Side-chain swaps in a minibinder against the molybdopterin synthase sulfur carrier subunit

Target, from Streptomyces sp. I6: MIMGTDVQVLYFGILREMYVQAREEHFSLASGATVADLVERIGERHPPFVPIRERIRIAVNEEFAASGHVLSTGDTVALIPRSPEDRTATAS

Starting binder, 77 residues: SLLDGINTKDFNGEEKKIMERVAKKVLDIAKEEGLSEKAARKLLRKTVHKQAAGYSKYKRIQMIFTLINLLEKVYAQ

The two are predicted to dock like this:
Amino acid sequence: MIMGTDVQVLYFGILREMYVQAREEHFSLASGATVADLVERIGERHPPFVPIRERIRIAVNEEFAASGHVLSTGDTVALIPRSPEDRTATAS
Amino acid sequence: SLLDGINTKDFNGEEKKIMERVAKKVLDIAKEEGLSEKAARKLLRKTVHKQAAGYSKYKRIQMIFTLINLLEKVYAQ
Repeated sequence: MIMGTDVQVLYFGILREMYVQAREEHFSLASGATVADLVERIGERHPPFVPIRERIRIAVNEEFAASGHVLSTGDTVALIPRSPEDRTATAS
Repeated sequence: SLLDGINTKDFNGEEKKIMERVAKKVLDIAKEEGLSEKAARKLLRKTVHKQAAGYSKYKRIQMIFTLINLLEKVYAQ
């Protein structure tokens, strides 16, 4: 068994409604993976996320985290739009 | 309402009542104890988890980050 880091990702606002169109996903990452590594993986799975990356802030276990933060298995990672409008945006 | 000025369209009436109760408690304590914005955010997280324990993790986190917007406005004044 290859040991890795398994995290849950939660999507809010325009991410949930438009760019990812899911409330949550699970990602398996390499051991030692960072928030930056996760963001790269999200962009690979959801190409529309890539151009709006800078409009999103990352929280790990409900605390805002820097791109270099190392993830642990069981972490919950929330992708929070920076703008209030983006936090609640809908396709309609 | 304490929620005036923040977008709550993702929440029903019962959820909004819980969020108002949480906001009032946190703001009252923050004022009484002179809490920093960071400390108030910690109190907010704890209070949501306690008072909205019957809701999903997703909904509780949604409440937390919506109410953080309120704290940012209060501490910006």

The site centred on target strands bearing Leu10, Phe12, Ala59 and Ile80, bordered by Arg16, Arg23 and a loop containing Glu62, Glu63 and Phe64. Binder helix 3 lay against the strands, and helix 2 met the loop glutamates. All structures were computed, so every effect on binding is a prediction and none a measurement. Each mutant was made from, and compared with, the reference, meaning the best design up to that point.

1. p.His49Tyr/p.Asn69Leu weakened the modelled interaction. In binder helix 2, tyrosine reproduced the histidine's hydrogen bond to target Glu62, while Leu69 in helix 3 turned a glancing contact into packing against target Pro84. Binder Lys57 lost its hydrogen bond to target Gln8, but neither swap could be singled out as the cause.

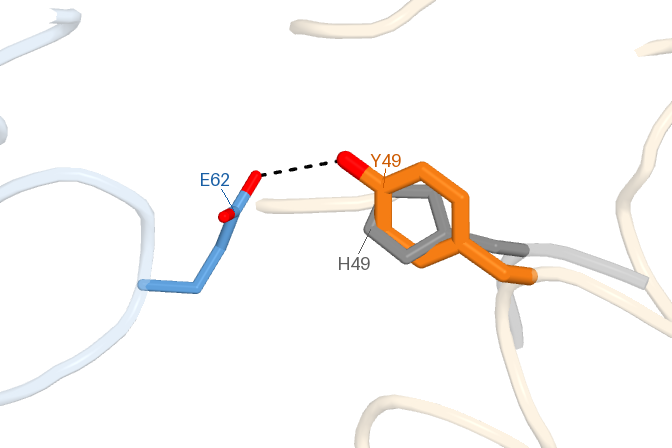
Swap p.His49Tyr beside target Glu62, with the old side chain gray, the new one orange and target residues blue. Dashes in these pictures mark polar contacts in a single prediction; the text counts only contacts that most of the models share.

2. With p.Phe65Gln/p.Asn69Asp, the modelled interaction became far weaker, and the binder could not be placed reliably. Its Phe65, in helix 3, had rested on target Ala59, Glu62, Phe64 and Ile80. A polar amide probably suited this largely hydrophobic patch poorly, although the new charge at 69 may also have contributed.

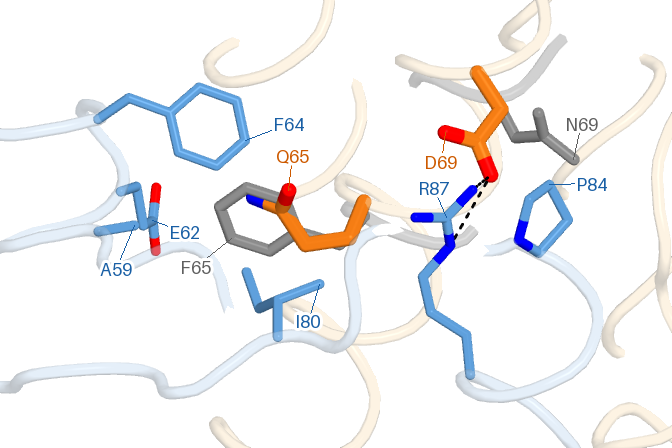
Swaps p.Phe65Gln/p.Asn69Asp with target Ala59, Glu62, Phe64, Ile80, Pro84 and Arg87.

3. p.Ile61Thr strengthened the modelled interaction and became the reference. In helix 3, isoleucine had touched target Phe12 and Glu62; threonine lay against Leu10 and Phe12, and binder Ile64 took up contact with Glu62. The smaller side chain may have seated the helix better, outweighing loss of the hydrogen bond from binder Lys57 to target Gln8.

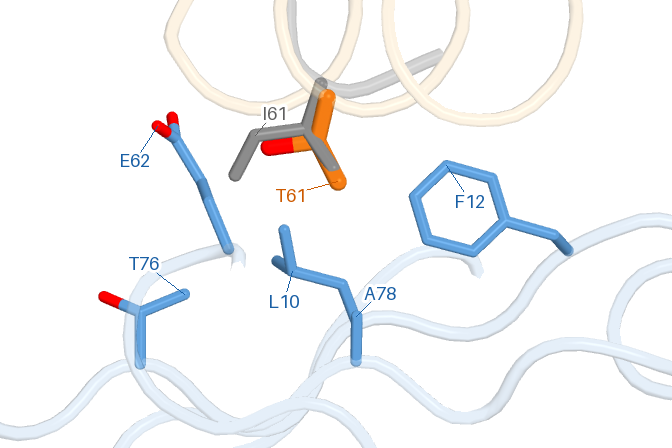
Swap p.Ile61Thr with target Leu10, Phe12, Glu62, Thr76 and Ala78.

4. The modelled interaction was weaker for p.Lys57Ser/p.Asn69Tyr. The helix 3 lysine had lain along target Thr76 and hydrogen-bonded to it, whereas the short serine only grazed Leu10 and Thr76. Tyr69 gained packing against target Pro84 and Arg87, which perhaps failed to make up for the lysine's lost reach.

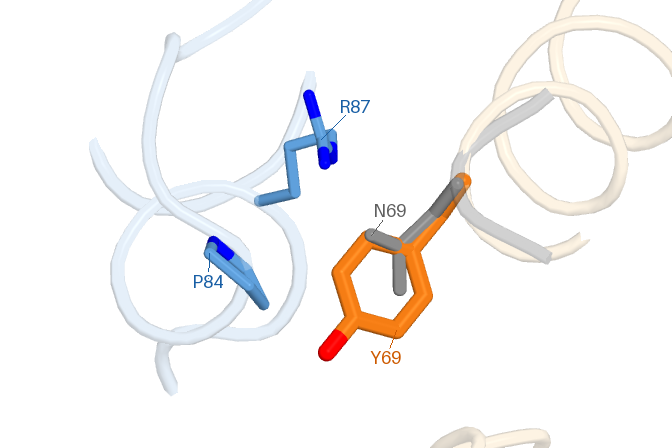
Swap p.Asn69Tyr beside target Pro84 and Arg87.

5. p.Tyr58Lys/p.Asn69Lys weakened the modelled interaction greatly, leaving no trustworthy binding arrangement. Tyr58, in binder helix 3, had covered target Leu10, Phe12 and Arg23 and hydrogen-bonded to Arg16 and the Tyr11 backbone. Lysine would replace a broad ring with a positive charge near those arginines, a plausible penalty that could not be separated from the swap at 69.

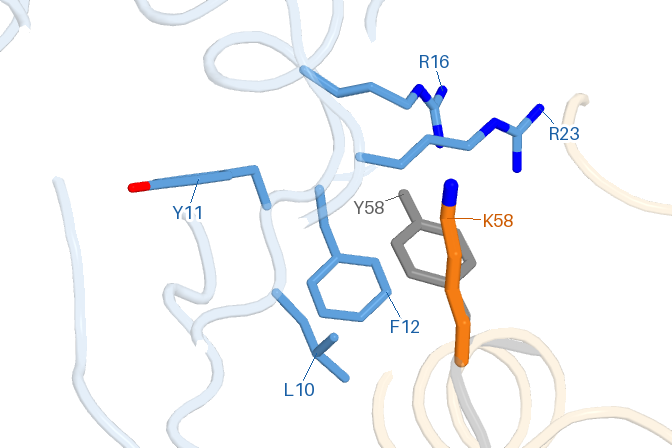
Swap p.Tyr58Lys, overlaid on the earlier design's pose, with target Leu10, Tyr11, Phe12, Arg16 and Arg23.

6. p.Phe65Tyr alone made the modelled interaction much weaker. The ring still met target Phe64 and Ile80 but lost Ala59 and Glu62. Binder Thr61 also left target Leu10, and binder Asn7 lost its hydrogen bond to target Thr88. The patch apparently lacked either room or a polar partner for the added hydroxyl.

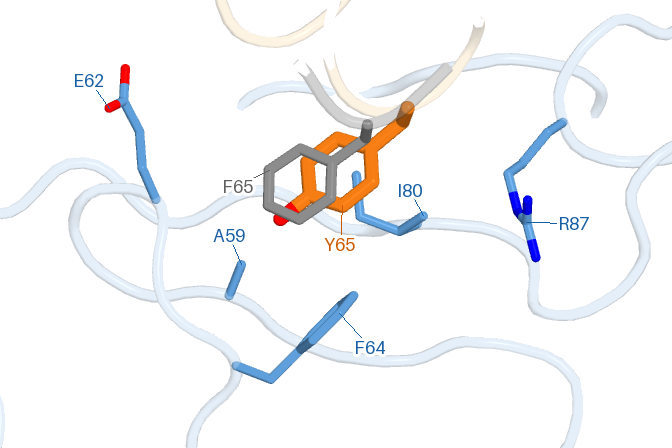
Swap p.Phe65Tyr with target Ala59, Glu62, Phe64, Ile80 and Arg87.

7. A far weaker modelled interaction followed p.Tyr58Ile/p.Gln62Met, and the binder shifted. Ile58 retained only target Leu10 from the tyrosine's contacts, while Met62, a helical turn away, kept Phe12 and added Arg23. Binder Lys9 gained a salt bridge to target Glu17, but binder Lys59 approached the like-charged target Arg23. Removing the ring may have unseated helix 3, though neither swap was tested alone.

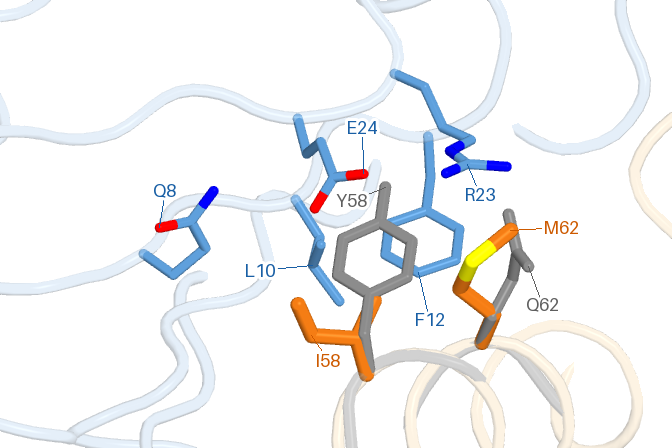
Swaps p.Tyr58Ile/p.Gln62Met, with the old binder overlaid on the new pose, beside target Leu10, Phe12 and Arg23.

8. p.Asn7Asp/p.Phe65Met gave a stronger modelled interaction, and both swaps were carried forward. Asp7, in a binder loop, kept the hydrogen bond to target Thr88, and the flexible, nonpolar Met65 preserved the phenylalanine's contacts. Binder Arg41 gained a salt bridge to target Glu63, binder Arg45 bonded to the target's Glu62 backbone, and binder Lys57 regained target Gln8. These gains may have outweighed a lost salt bridge between binder Asp10 and target Arg16, but could not be credited to either swap alone.

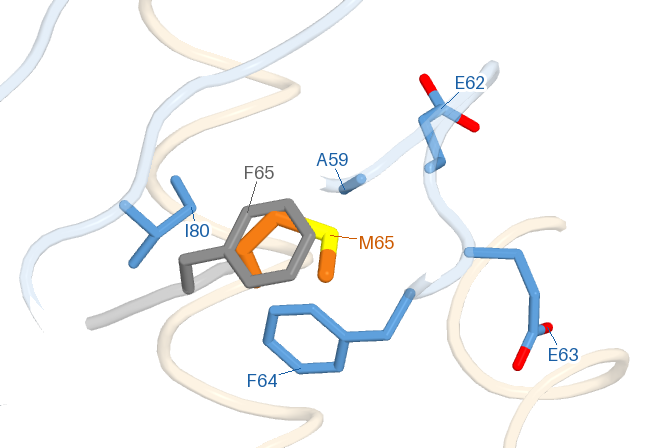
Swap p.Phe65Met with target Ala59, Glu62, Glu63, Phe64 and Ile80.

9. After p.Lys57Ile, the modelled interaction weakened sharply and the binder moved. Isoleucine still touched target Thr76 but could not hydrogen-bond to it or to Gln8. The salt bridge from binder Arg41 to target Glu63 broke, although that from binder Asp10 to target Arg16 returned. Together with the serine mutant, this suggested that position 57 needed both length and a polar tip.

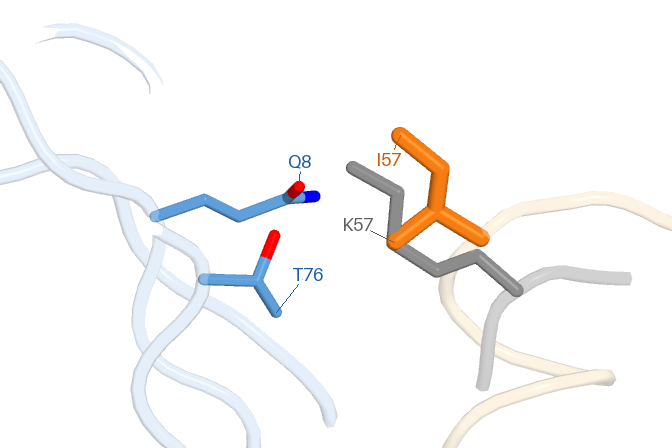
Swap p.Lys57Ile beside target Gln8 and Thr76.

10. p.Ile64Val/p.Met65Gln left the modelled interaction much weaker, with no dependable placement of the binder. Valine shortened a helix 3 side chain that had touched target Glu62. Glutamine, though similar to methionine in length, again offered an amide to the patch around target Ala59, Phe64 and Ile80, and seemed the likelier cause.

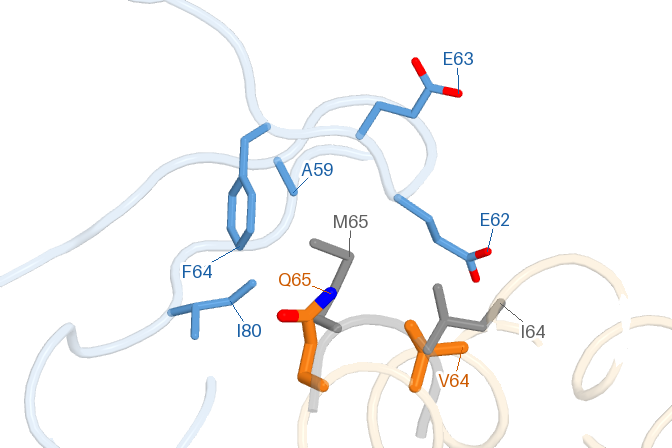
Swaps p.Ile64Val/p.Met65Gln with target Ala59, Glu62, Glu63, Phe64 and Ile80.

11. For p.Ser56Glu/p.Tyr58Phe the modelled interaction was essentially unchanged, and the reference stood. Phe58 kept the packing against target Leu10, Tyr11, Phe12 and Arg23 without the tyrosine's hydrogen bonds. Glu56, in the loop before helix 3, formed a salt bridge with target Arg23, which serine had only brushed. The ring seemed more important than its hydroxyl, although the new bridge may have masked a loss.

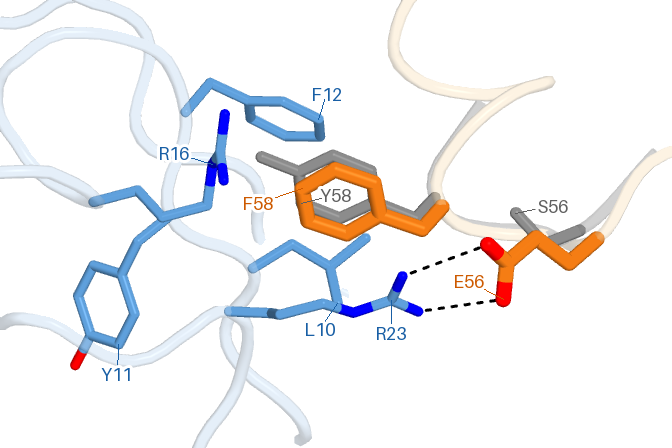
Swaps p.Ser56Glu/p.Tyr58Phe with target Leu10, Tyr11, Phe12, Arg16 and Arg23.

12. p.Asp10Asn/p.Tyr58Gln greatly weakened the modelled interaction. The binder's loop residue 10 went from marginal contact to nothing persistent, and Gln58 retained only target Phe12. Loss of the ring was the more probable explanation, since an amide could not cover the same surface.

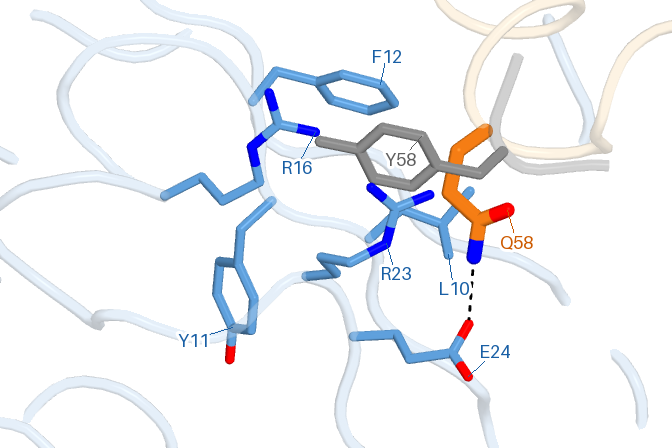
Swap p.Tyr58Gln with target Leu10, Tyr11, Phe12, Arg16, Arg23 and Glu24.

13. On its own, p.Ile64Val left the modelled interaction about the same and was not retained. Valine still lay against target Glu62, to which binder Thr61 now hydrogen-bonded. This tolerance pointed to Gln65 as the main liability in mutant 10.

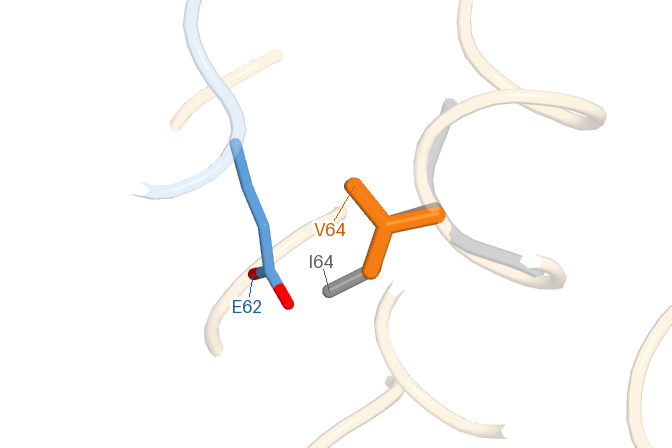
Swap p.Ile64Val beside target Glu62.

14. The modelled interaction became far weaker with p.Thr61Ile/p.Asn69Lys, and the binder's position was uncertain. Restoring isoleucine reversed the earlier favorable swap beside target Leu10 and Phe12, while Lys69 introduced a positive charge where asparagine had skirted target Arg57 and Arg87. The starting binder had accommodated Ile61, so its bulk alone was an incomplete explanation.

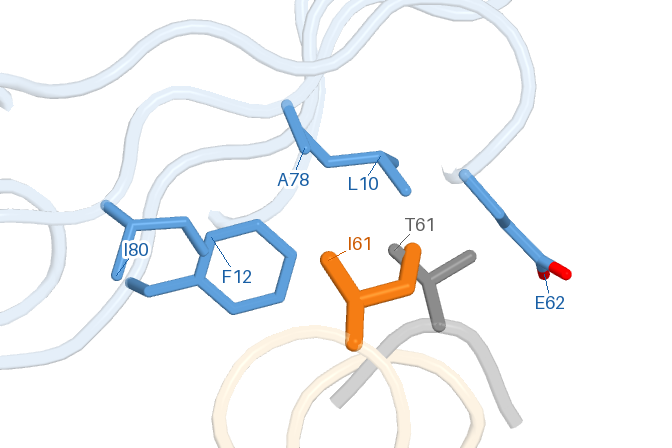
Swap p.Thr61Ile with target Leu10, Phe12, Glu62, Ala78 and Ile80.

15. p.Arg41Gln/p.Asn69Arg produced a stronger modelled interaction and became the reference. In helix 2, Gln41 made no lasting target contact, and the salt bridges from binder positions 41 and 45 to target Glu63 disappeared. Arg69, however, formed a salt bridge with target Asp86 and a hydrogen bond to the Pro81 backbone, despite lying near Arg57. Its long side chain and branched, hydrogen-donating tip may have anchored helix 3 in a way lysine did not, though the swap was not isolated.

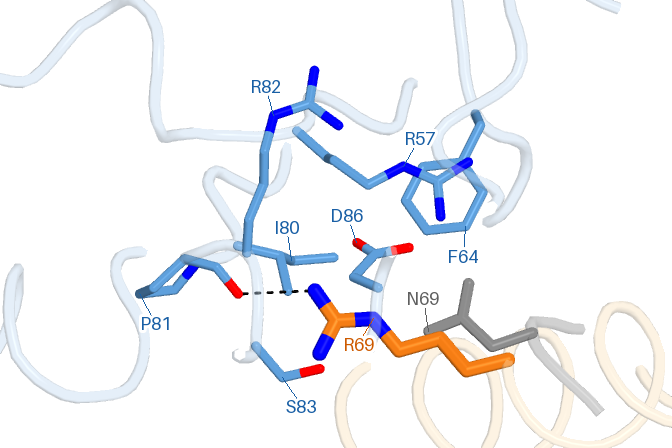
Swap p.Asn69Arg with target Arg57, Phe64, Pro81 and Asp86.

16. p.Asp7Arg/p.Arg45His weakened the modelled interaction. Binder residue 7 merely exchanged a faint contact with target Glu85 for one with Asp86. His45, in helix 2, kept the hydrogen bond to the target's Glu62 backbone and added packing against Glu63. These contacts did not account for the decline.

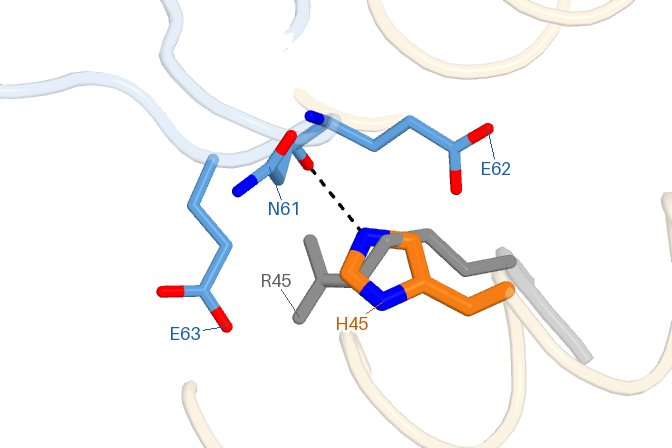
Swap p.Arg45His beside target Asn61, Glu62 and Glu63.

17. With p.Tyr58Ala, the modelled interaction was far weaker. The tyrosine had spanned target Leu10, Tyr11, Phe12, Arg16 and Arg23, whereas alanine scarcely reached Leu10 and Phe12. This single swap supported the inference that the site depended on an aromatic ring at binder position 58.

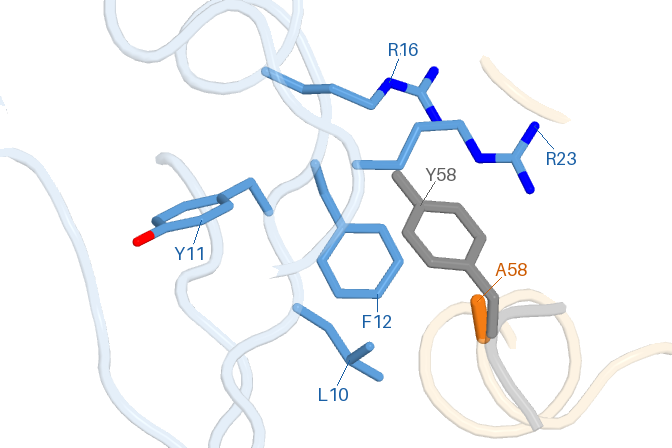
Swap p.Tyr58Ala with target Leu10, Tyr11, Phe12, Arg16 and Arg23.

The best design was mutant 15, carrying p.Asn7Asp/p.Arg41Gln/p.Ile61Thr/p.Phe65Met/p.Asn69Arg relative to the start. Its interface was modelled with confidence, and its predicted interaction was far stronger than the starting binder's.

Final binder: SLLDGIDTKDFNGEEKKIMERVAKKVLDIAKEEGLSEKAAQKLLRKTVHKQAAGYSKYKRTQMIMTLIRLLEKVYAQ

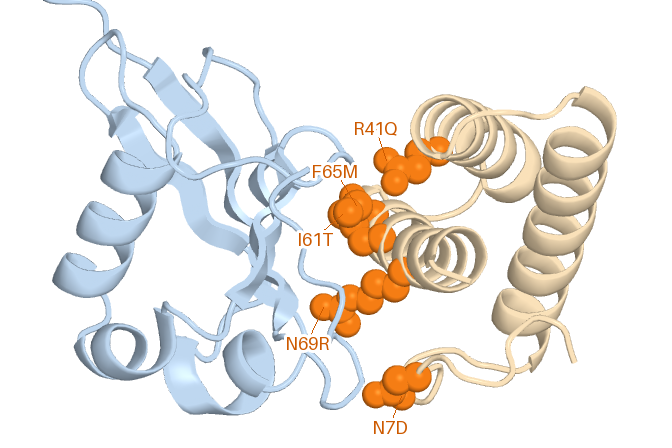
The final complex, with the target pale blue, the binder pale orange and side chains differing from the start as orange spheres.

The predictions favored an interface carried by binder helix 3. Position 58 called for an aromatic ring over target Leu10 and Phe12, and position 65 for a nonpolar side chain, methionine or phenylalanine, against target Ala59, Phe64 and Ile80. Between them, a small threonine was preferred at 61, while 64 accepted isoleucine or valine. At the edges, the models favored Lys57 reaching target Gln8 and Thr76 and, on the evidence of a paired swap, Arg69 reaching target Pro81 and Asp86. Binder Arg45 and His49 held target Glu62, whereas salt bridges to Glu63 appeared dispensable. The predictions argued against nonaromatic residues at 58, a hydroxyl or amide at 65, and short or nonpolar residues at 57. Lysine, aspartate, leucine and tyrosine at 69 appeared only in weaker predicted binders, but always alongside another swap.